The target was a nucleotidyl transferase AbiEii/AbiGii toxin family protein.

Target sequence: MAAKKENVNLTYDALWFKIFMDSLDIKFYGKEIFISSGLAGNQSVFMQMLGNIGGYARTTDFDKDIDIVIISDKMLDNFKSGIKDSFIQMLEDKINGSNTPYRKLKFTTENLLLETLKTRANGRIRTNTKDLKDEKNTIELNALITQAIERDELMLGMIKRYRDSVKDVQQAIF

Starting minibinder sequence: SVEEYYKRAKEILEELEELADDYDEDDLDEINDYLRQGLDLAEKIFEESGDSSLFSILTKIANKVNFLN

The predicted pose of the binder on its target:
């Protein structure tokens, strides 16, 4: 075992950078999503938001079918300070027990996910609002565009209510 | 091979260091593309050798360019 892969230690820098890059283009539709313990907000509401965008969220049964891992911000902060929560140890064990587990997973955090959803919803609202002003649109097309705007406004409202319930709003916006 | 991954990583880091020193908004797509190529190599090197040092280097570059601004 000396020349190929020794047991791998998952470092903070490796996890952080992968979270950072994965979060930029992560897609949730049709994905199996595992949520680690320690979310700042209400877990059921968070899972509902994921369901609204077509994700299949779970908090048990971490297996080979998982596409996306949501790591709590608390757990990531602990890891940065040198504290390895049992979930991080389990991830390390999975990497060591399989040929390509790390590259197959996409990682994000509670906060980065919420910022991603917010940014994408605002972007779609801006684009769709401009598209509604095209006089060439059919009535049916305008109805579809309006429905898309309304869905994104509902998502923004859910994100706001979720973050308000955590009572940490002063750090995220200003 | 791991040796090939390290060679390609060196080339990508040289491009990133040059771009990150004096970039504007028009450079951000190119920087992002190099960072993604770097991530792919970092993952391969990590899986093959356990060496995570490329992640640390890429992290420093990403922070320097304030990519999530």
């Amino acid at each position: 075992m000396a020349a190929k892969k020794e047991n791998v230690n998952l470092t903070y820098d490796a996890l952080w950078f992968k979270i950072f890059m994965d979060s930029l283009d992560i897609k949730f539709y049709g994905k199996e999503i595992f949520i680690s313990s320690g979310l700042a907000g209400n877990q059921s509401v968070f899972m509902q938001m994921l369901g609204n965008i077509g994700g299949y969220a779970r908090t048990t049964d971490f297996d080979k079918d998982i596409d996306i891992v949501i790591i709590s911000d608390k757990m990531l902060d602990n890891f940065k300070s040198g504290i390895k929560d049992s979930f991080i140890q389990m991830l390390e064990d999975k990497i060591n027990g399989s040929n390509t587990p790390y590259r197959k997973l996409k990682f994000t955090t509670e906060n980065l996910l919420l910022e991603t959803l917010k940014t994408r919803a605002n972007g779609r609202i801006r684009t769709n609002t401009k598209d509604l002003k095209d006089e060439k649109n059919t009535i049916e097309l305008n109805a579809l565009i309006t429905q898309a705007i309304e869905r994104d406004e509902l998502m923004l409202g859910m994100i706001k209510r979720y973050r308000d319930s955590v009572k940490d709003v002063q750090q995220a916006i200003f | 091979s791991v040796e090939e991954y390290y060679k390609r990583a060196k080339e990508i880091l040289e491009e990133l260091e040059e771009l990150a020193d004096d970039y504007d908004e028009d450079d951000l797509d190119e920087i992002n593309d190099y960072l993604r190529q770097g991530l792919d190599l970092a993952e391969k090197i990590f899986e093959e050798s356990g060496d995570s040092s490329l992640f640390s280097i890429l992290t420093k570059i990403a922070n320097k360019v304030n990519f999530l601004n």

All structures here were predicted, and every change in binding was a model's assessment of those structures rather than a measurement.

The first candidate changed binder Asp27 to Ser, and predicted binding was essentially unchanged. This position in helix 2 made no lasting contact with the target as either Asp or Ser, so removing its negative charge probably mattered little to the interface. The starting design remained the baseline, the best design so far and the one on which the next candidate was built.

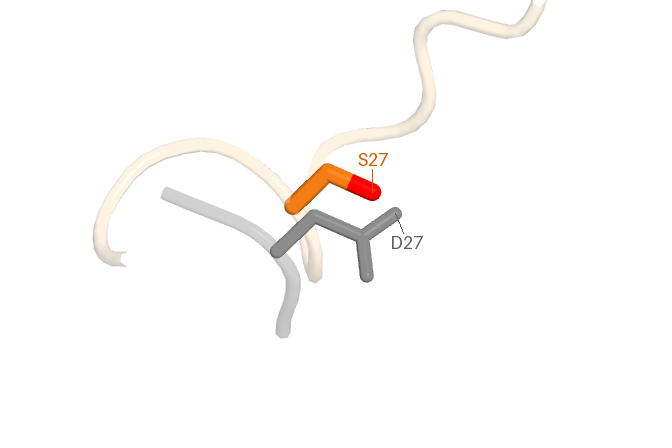
Binder Asp27 to Ser, with the old side chain in gray and the new one in orange; target residues, blue in the close-ups, were too distant to be drawn here. The close-ups each come from a single predicted structure, whose polar contacts are dashed; the text goes by what most predictions agree on, which may be fewer bonds.

The next candidate combined Leu39 to Tyr with Ser56 to Lys, and it underperformed in silico. In the baseline, Leu39 in helix 2 lay against target Phe17, Lys18 and Met21, while Ser56 in helix 3 hydrogen-bonded to target Asp13. The double mutant could not be placed reliably on the target. A bulky ring may have crowded the first site, or a long lysine may have spoiled the short hydrogen bond at the second, but this candidate could not separate the two effects.

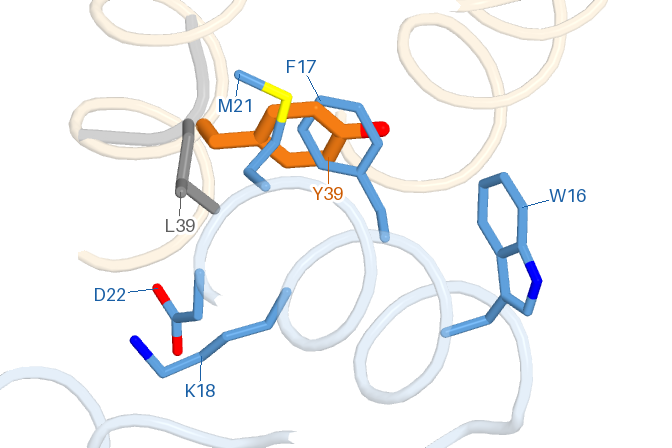
Leu39 to Tyr, overlaid on the baseline pose, with target Trp16, Phe17, Lys18, Met21 and Asp22.

Changing Phe55 to Ser reduced predicted binding. The phenylalanine, in helix 3, had rested on target Ala14 and Phe17, and with serine there the binding mode became uncertain. A small polar side chain cannot cover the surface that an aromatic ring does, so lost hydrophobic packing was the likely cause.

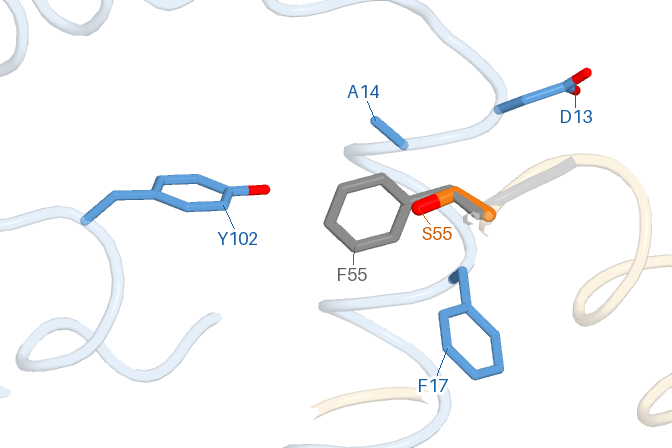
Phe55 to Ser beside target Asp13, Ala14, Phe17 and Tyr102.

With Leu58 changed to Pro, the design underperformed the baseline in silico. Leu58 was another helix 3 residue touching target Phe17, and the mutant gave no dependable bound structure. Proline lacks the backbone NH needed for helical hydrogen bonding, so it may have distorted the helix as well as removing the leucine contact.

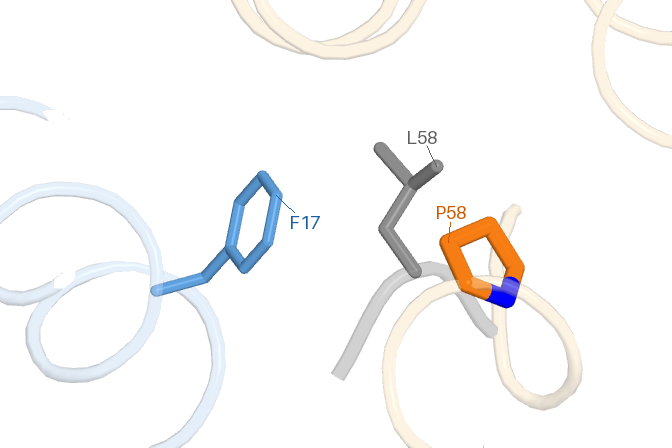
Leu58 to Pro, overlaid on the baseline pose, next to target Phe17.

Phe46 to Tyr, in helix 2, lowered predicted binding. The original ring sat against Val8 and Leu10 in a target loop, whereas the tyrosine variant had no trustworthy placement. Tyrosine differs only by a hydroxyl, which suggested that this nonpolar spot lacked either the room for that group or a suitable partner for it.

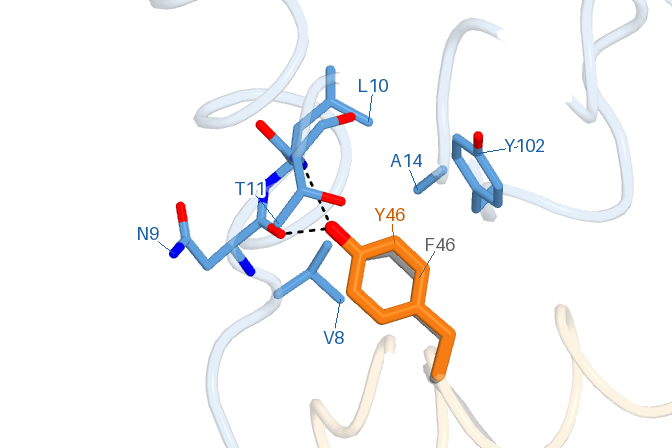
Phe46 to Tyr among target Val8, Asn9, Leu10, Thr11, Ala14 and Tyr102.

A candidate carrying Leu35 to Tyr underperformed in silico. Leu35, in helix 2, had made hydrophobic contact with target Phe17 and Met21. The modelled complex was too uncertain to show what the tyrosine did, but a larger, more rigid and more polar side chain may have fitted poorly against those residues.

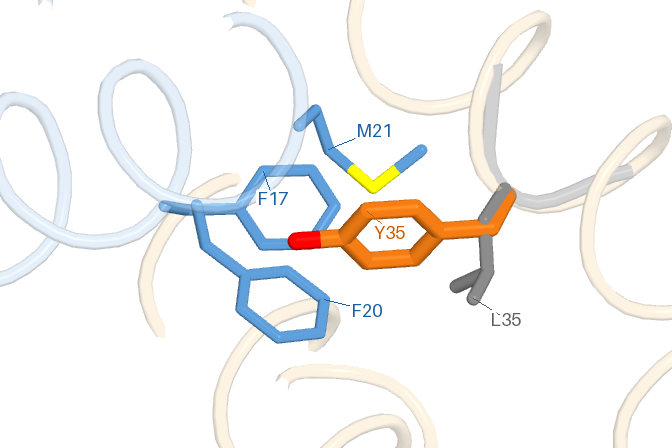
Leu35 to Tyr, overlaid on the baseline pose, with target Phe17, Phe20 and Met21.

When Glu47 was changed to Arg, predicted binding fell. This helix 2 glutamate had lain against target Arg103, forming a salt bridge with its side chain and a hydrogen bond to its backbone. No reliable arrangement emerged for the mutant. Reversing the charge would have put one arginine beside another, plausibly turning attraction into repulsion. The starting design was still the baseline.

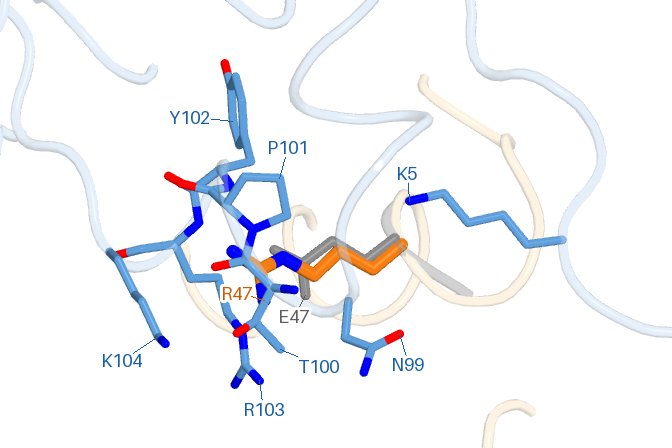
Glu47 to Arg, overlaid on the baseline pose, near target Lys5, Pro101, Tyr102, Arg103 and Lys104.

Changing Asn63 to His, in helix 3, greatly improved predicted binding. The asparagine had only grazed target Trp16, while the histidine packed against it, and binder Thr59 also gained a contact with target Asp13. An imidazole ring offers a broader, flat surface to a tryptophan than a small amide does, which may have helped seat this stretch of the helix. The His63 design became the baseline.

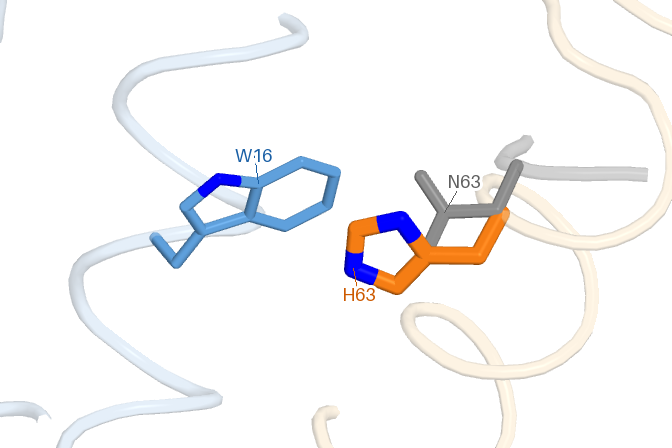
Asn63 to His alongside target Trp16.

On that background, Phe46 to Ile sharply reduced predicted binding. In the new baseline the phenylalanine touched target Val8, Asn9, Leu10 and Tyr102, but the isoleucine variant could not be positioned with confidence. Both residues are hydrophobic, so shape was a likelier problem than polarity. Isoleucine branches right next to the backbone, which restricts how it can sit in a helix.

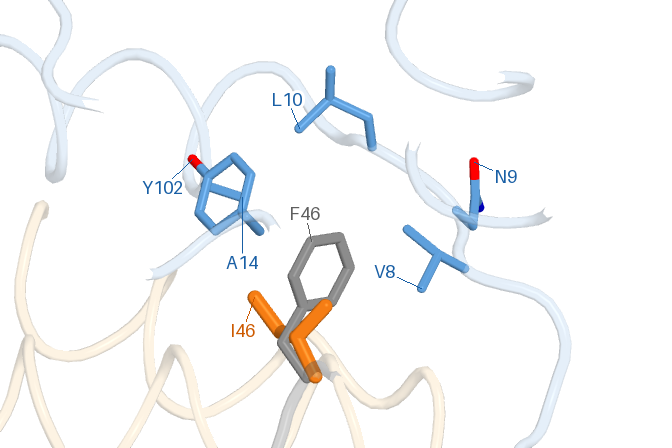
Phe46 to Ile, overlaid on the baseline pose, with target Val8, Asn9, Leu10, Ala14 and Tyr102.

The Arg36 to Val candidate underperformed by a wide margin in silico. From helix 2, the arginine had run along target Met21 and formed a salt bridge with target Asp25. Valine hardly reached Met21 and had no charge to offer Asp25. The result suggested that this position benefited from a long side chain with a positive tip, and Arg36 was retained.

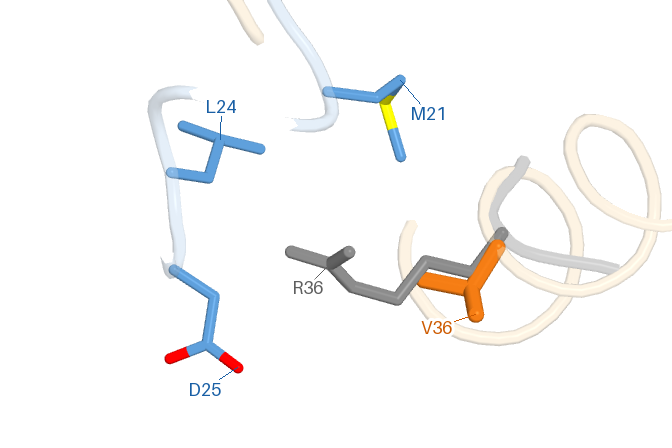
Arg36 to Val facing target Met21, Leu24 and Asp25.

With Phe46 changed to Leu, predicted binding improved. Leucine kept the contacts with target Val8 and Tyr102 and gave up those with Asn9 and Leu10, so the contacts alone did not explain the gain. Given that Tyr and Ile had both done worse than Phe, one reading was that the site preferred a nonpolar side chain of moderate size that branches away from the backbone. Leu46 joined His63 in the baseline.

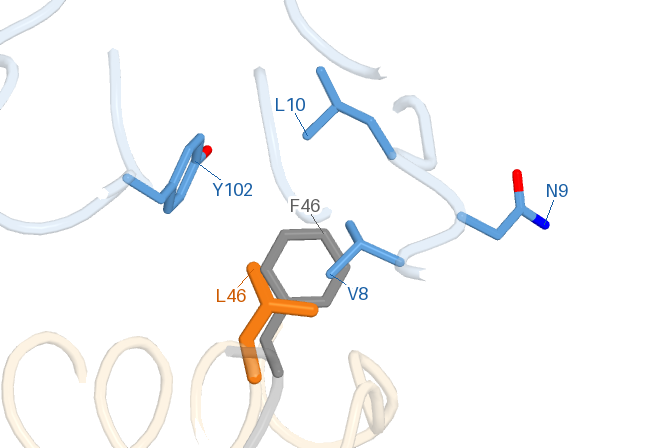
Phe46 to Leu with target Val8, Asn9, Leu10 and Tyr102.

Leu39 to Tyr was then tried alone, and it strongly reduced predicted binding. Leucine's packing against target Phe17, Lys18 and Met21 gave way to a complex with no well-defined geometry. This showed that the tyrosine was unfavorable in the model without Lys56, perhaps because its ring was too large for the space. What Ser56 to Lys would have done by itself remained unknown.

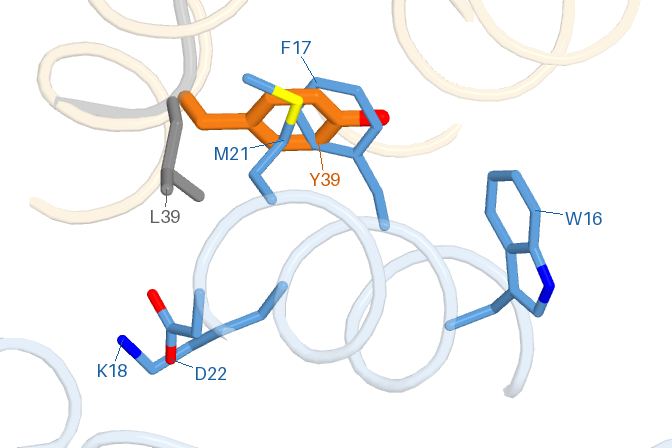
Leu39 to Tyr, superimposed on the baseline pose, among target Trp16, Phe17, Lys18, Met21 and Asp22.

A candidate pairing Lys10 to Asn with Ala62 to Val outperformed the baseline in silico. Binder position 10, in helix 1, had no persistent target contact before or after. Position 62, in helix 3, touched target Trp16, Phe17 and Phe20 as both Ala and Val. Valine's extra methyl groups may have filled that aromatic patch more snugly, but its partners were the same and neither mutation was tested alone, so the gain belonged to the pair. Both were carried forward.

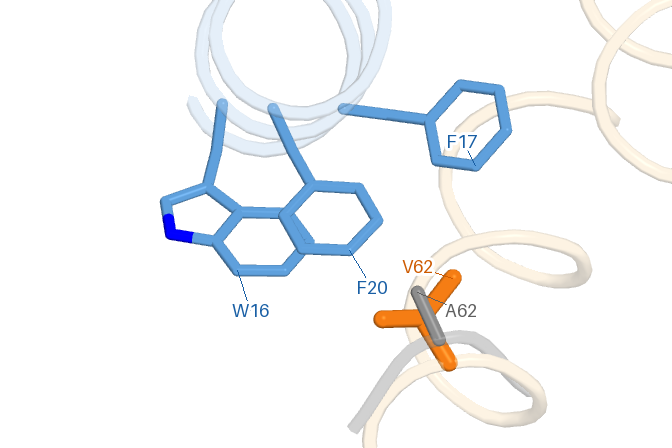
Ala62 to Val against target Trp16, Phe17 and Phe20.

Arg36 to His together with Leu58 to Met reduced predicted binding. His36 still touched target Met21, but it lost the arginine's hydrogen bond to the Met21 backbone and its salt bridge with target Asp25. Met58 lay against target Phe17 as leucine had. The missing polar interactions were the more visible explanation and agreed with the Val36 result, although a cost from the methionine could not be excluded.

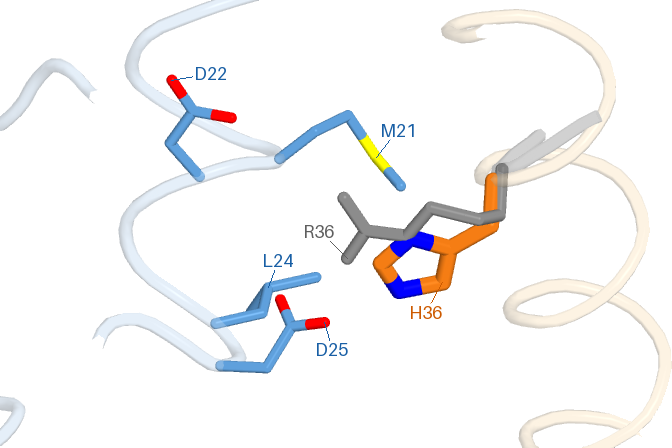
Arg36 to His near target Met21, Asp22, Leu24 and Asp25.

Combining Leu39 to Ile with Leu46 to Ala produced a large drop in predicted binding. Leu39 had contacted target Phe17, Lys18 and Met21, and Leu46 had contacted target Val8 and Tyr102. With both replaced, the model found no convincing way to seat the binder. Altered branching at one site and a much shorter side chain at the other could each have loosened the packing of helix 2, and their shares could not be told apart.

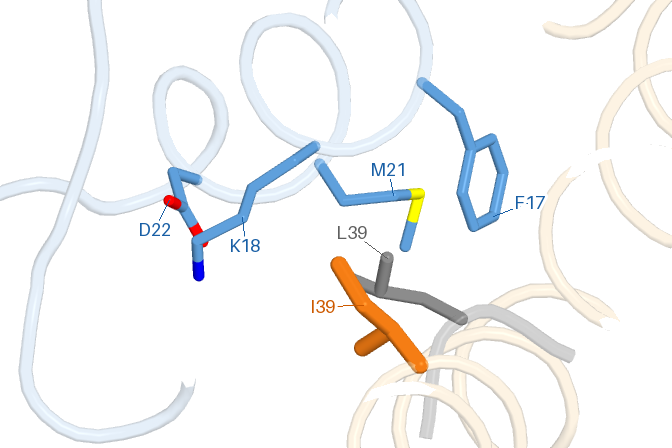
Leu39 to Ile with target Phe17, Lys18, Met21 and Asp22.

The Glu47 to Phe candidate underperformed in silico. In this baseline the glutamate nestled against target Pro101, Tyr102 and Arg103, hydrogen-bonded to the backbone of the latter two, and formed a salt bridge with Arg103. Phenylalanine touched target Lys5 instead, and binder Phe55 lost its contact with target Tyr102. Taken with the arginine tried earlier, this pointed to the carboxylate as the useful feature, since neither replacement could supply its negative charge or accept its hydrogen bonds.

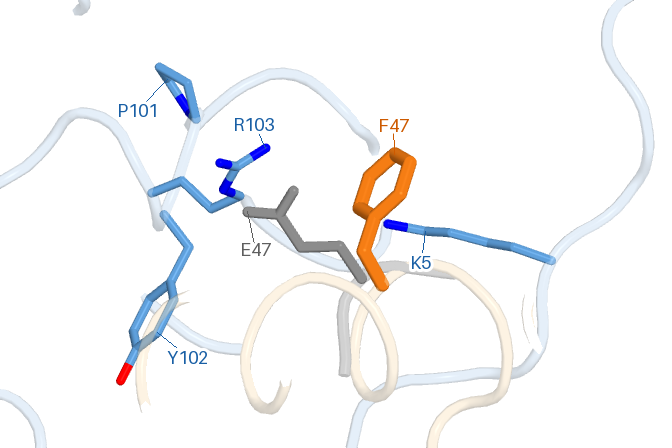
Glu47 to Phe beside target Lys5, Pro101, Tyr102 and Arg103.

Changing Leu39 to Glu greatly reduced predicted binding. The glutamate still touched target Phe17 and Met21, but it lost Lys18 and brought a negative charge close to target Asp22. Binder Glu43 also lost its packing and salt bridge with target Lys18, and binder Leu46 lost contact with target Tyr102. New salt bridges from binder Asp40 and Glu43 to target Arg103 did not compensate. Placing an acid on a hydrophobic patch, next to another acid, probably cost more than those pairings returned, and the mutation was dropped.

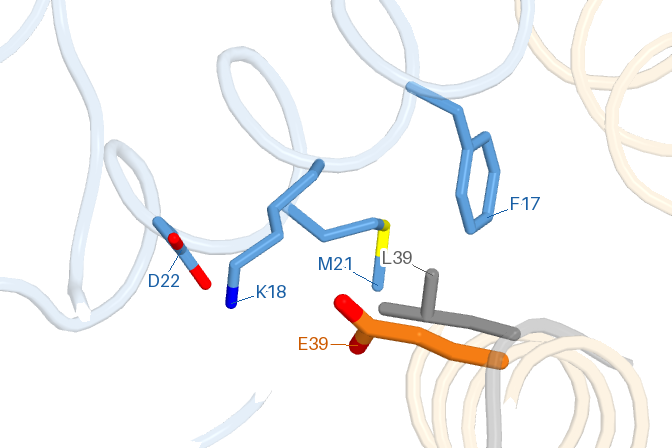
Leu39 to Glu among target Phe17, Lys18, Met21 and Asp22.

The best design overall carried Lys10 to Asn, Phe46 to Leu, Ala62 to Val and Asn63 to His. It far outperformed the starting design in silico, and its interface was predicted with confidence.

Final sequence: SVEEYYKRANEILEELEELADDYDEDDLDEINDYLRQGLDLAEKILEESGDSSLFSILTKIVHKVNFLN

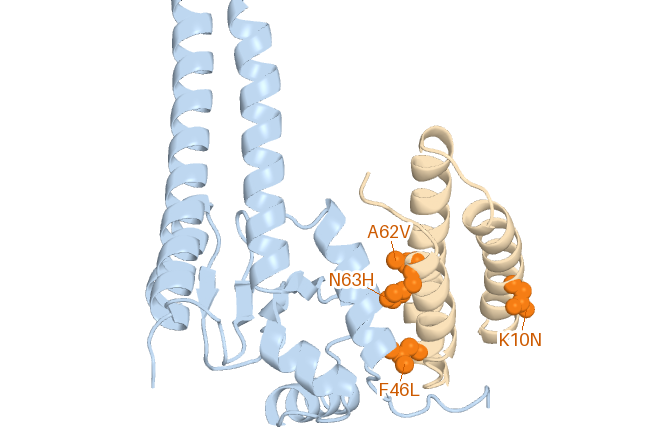
The whole final complex, with the target in pale blue, the binder in pale orange and the side chains that differ from the start as orange spheres.

Taken together, the predictions favored a binder that covered the hydrophobic face formed by target Trp16, Phe17, Phe20 and Met21 with closely fitting side chains from helices 2 and 3. Binder Leu35, Leu39, Phe55, Leu58 and Val62 all converged on target Phe17, although the support for valine came only from a paired mutation. His63 against target Trp16 gave the largest predicted gain of any step. At binder position 46, facing target Val8 and Tyr102, leucine was preferred over Phe, Tyr and Ile, so shape appeared to count as well as hydrophobicity.

Around that core, the predictions favored complementary charges, with binder Arg36 reaching target Asp25 and binder Glu47 engaging target Arg103 and the neighboring backbone. The final interface also paired binder Glu43 with target Lys18 and binder Ser56 with target Asp13, though neither position was mutated alone. The changes to avoid, according to the model, were tyrosine at binder positions 35, 39 or 46, isoleucine at 46, an acid at 39, a small polar residue at 55, proline at 58, and replacements that gave up the salt bridges at 36 or 47.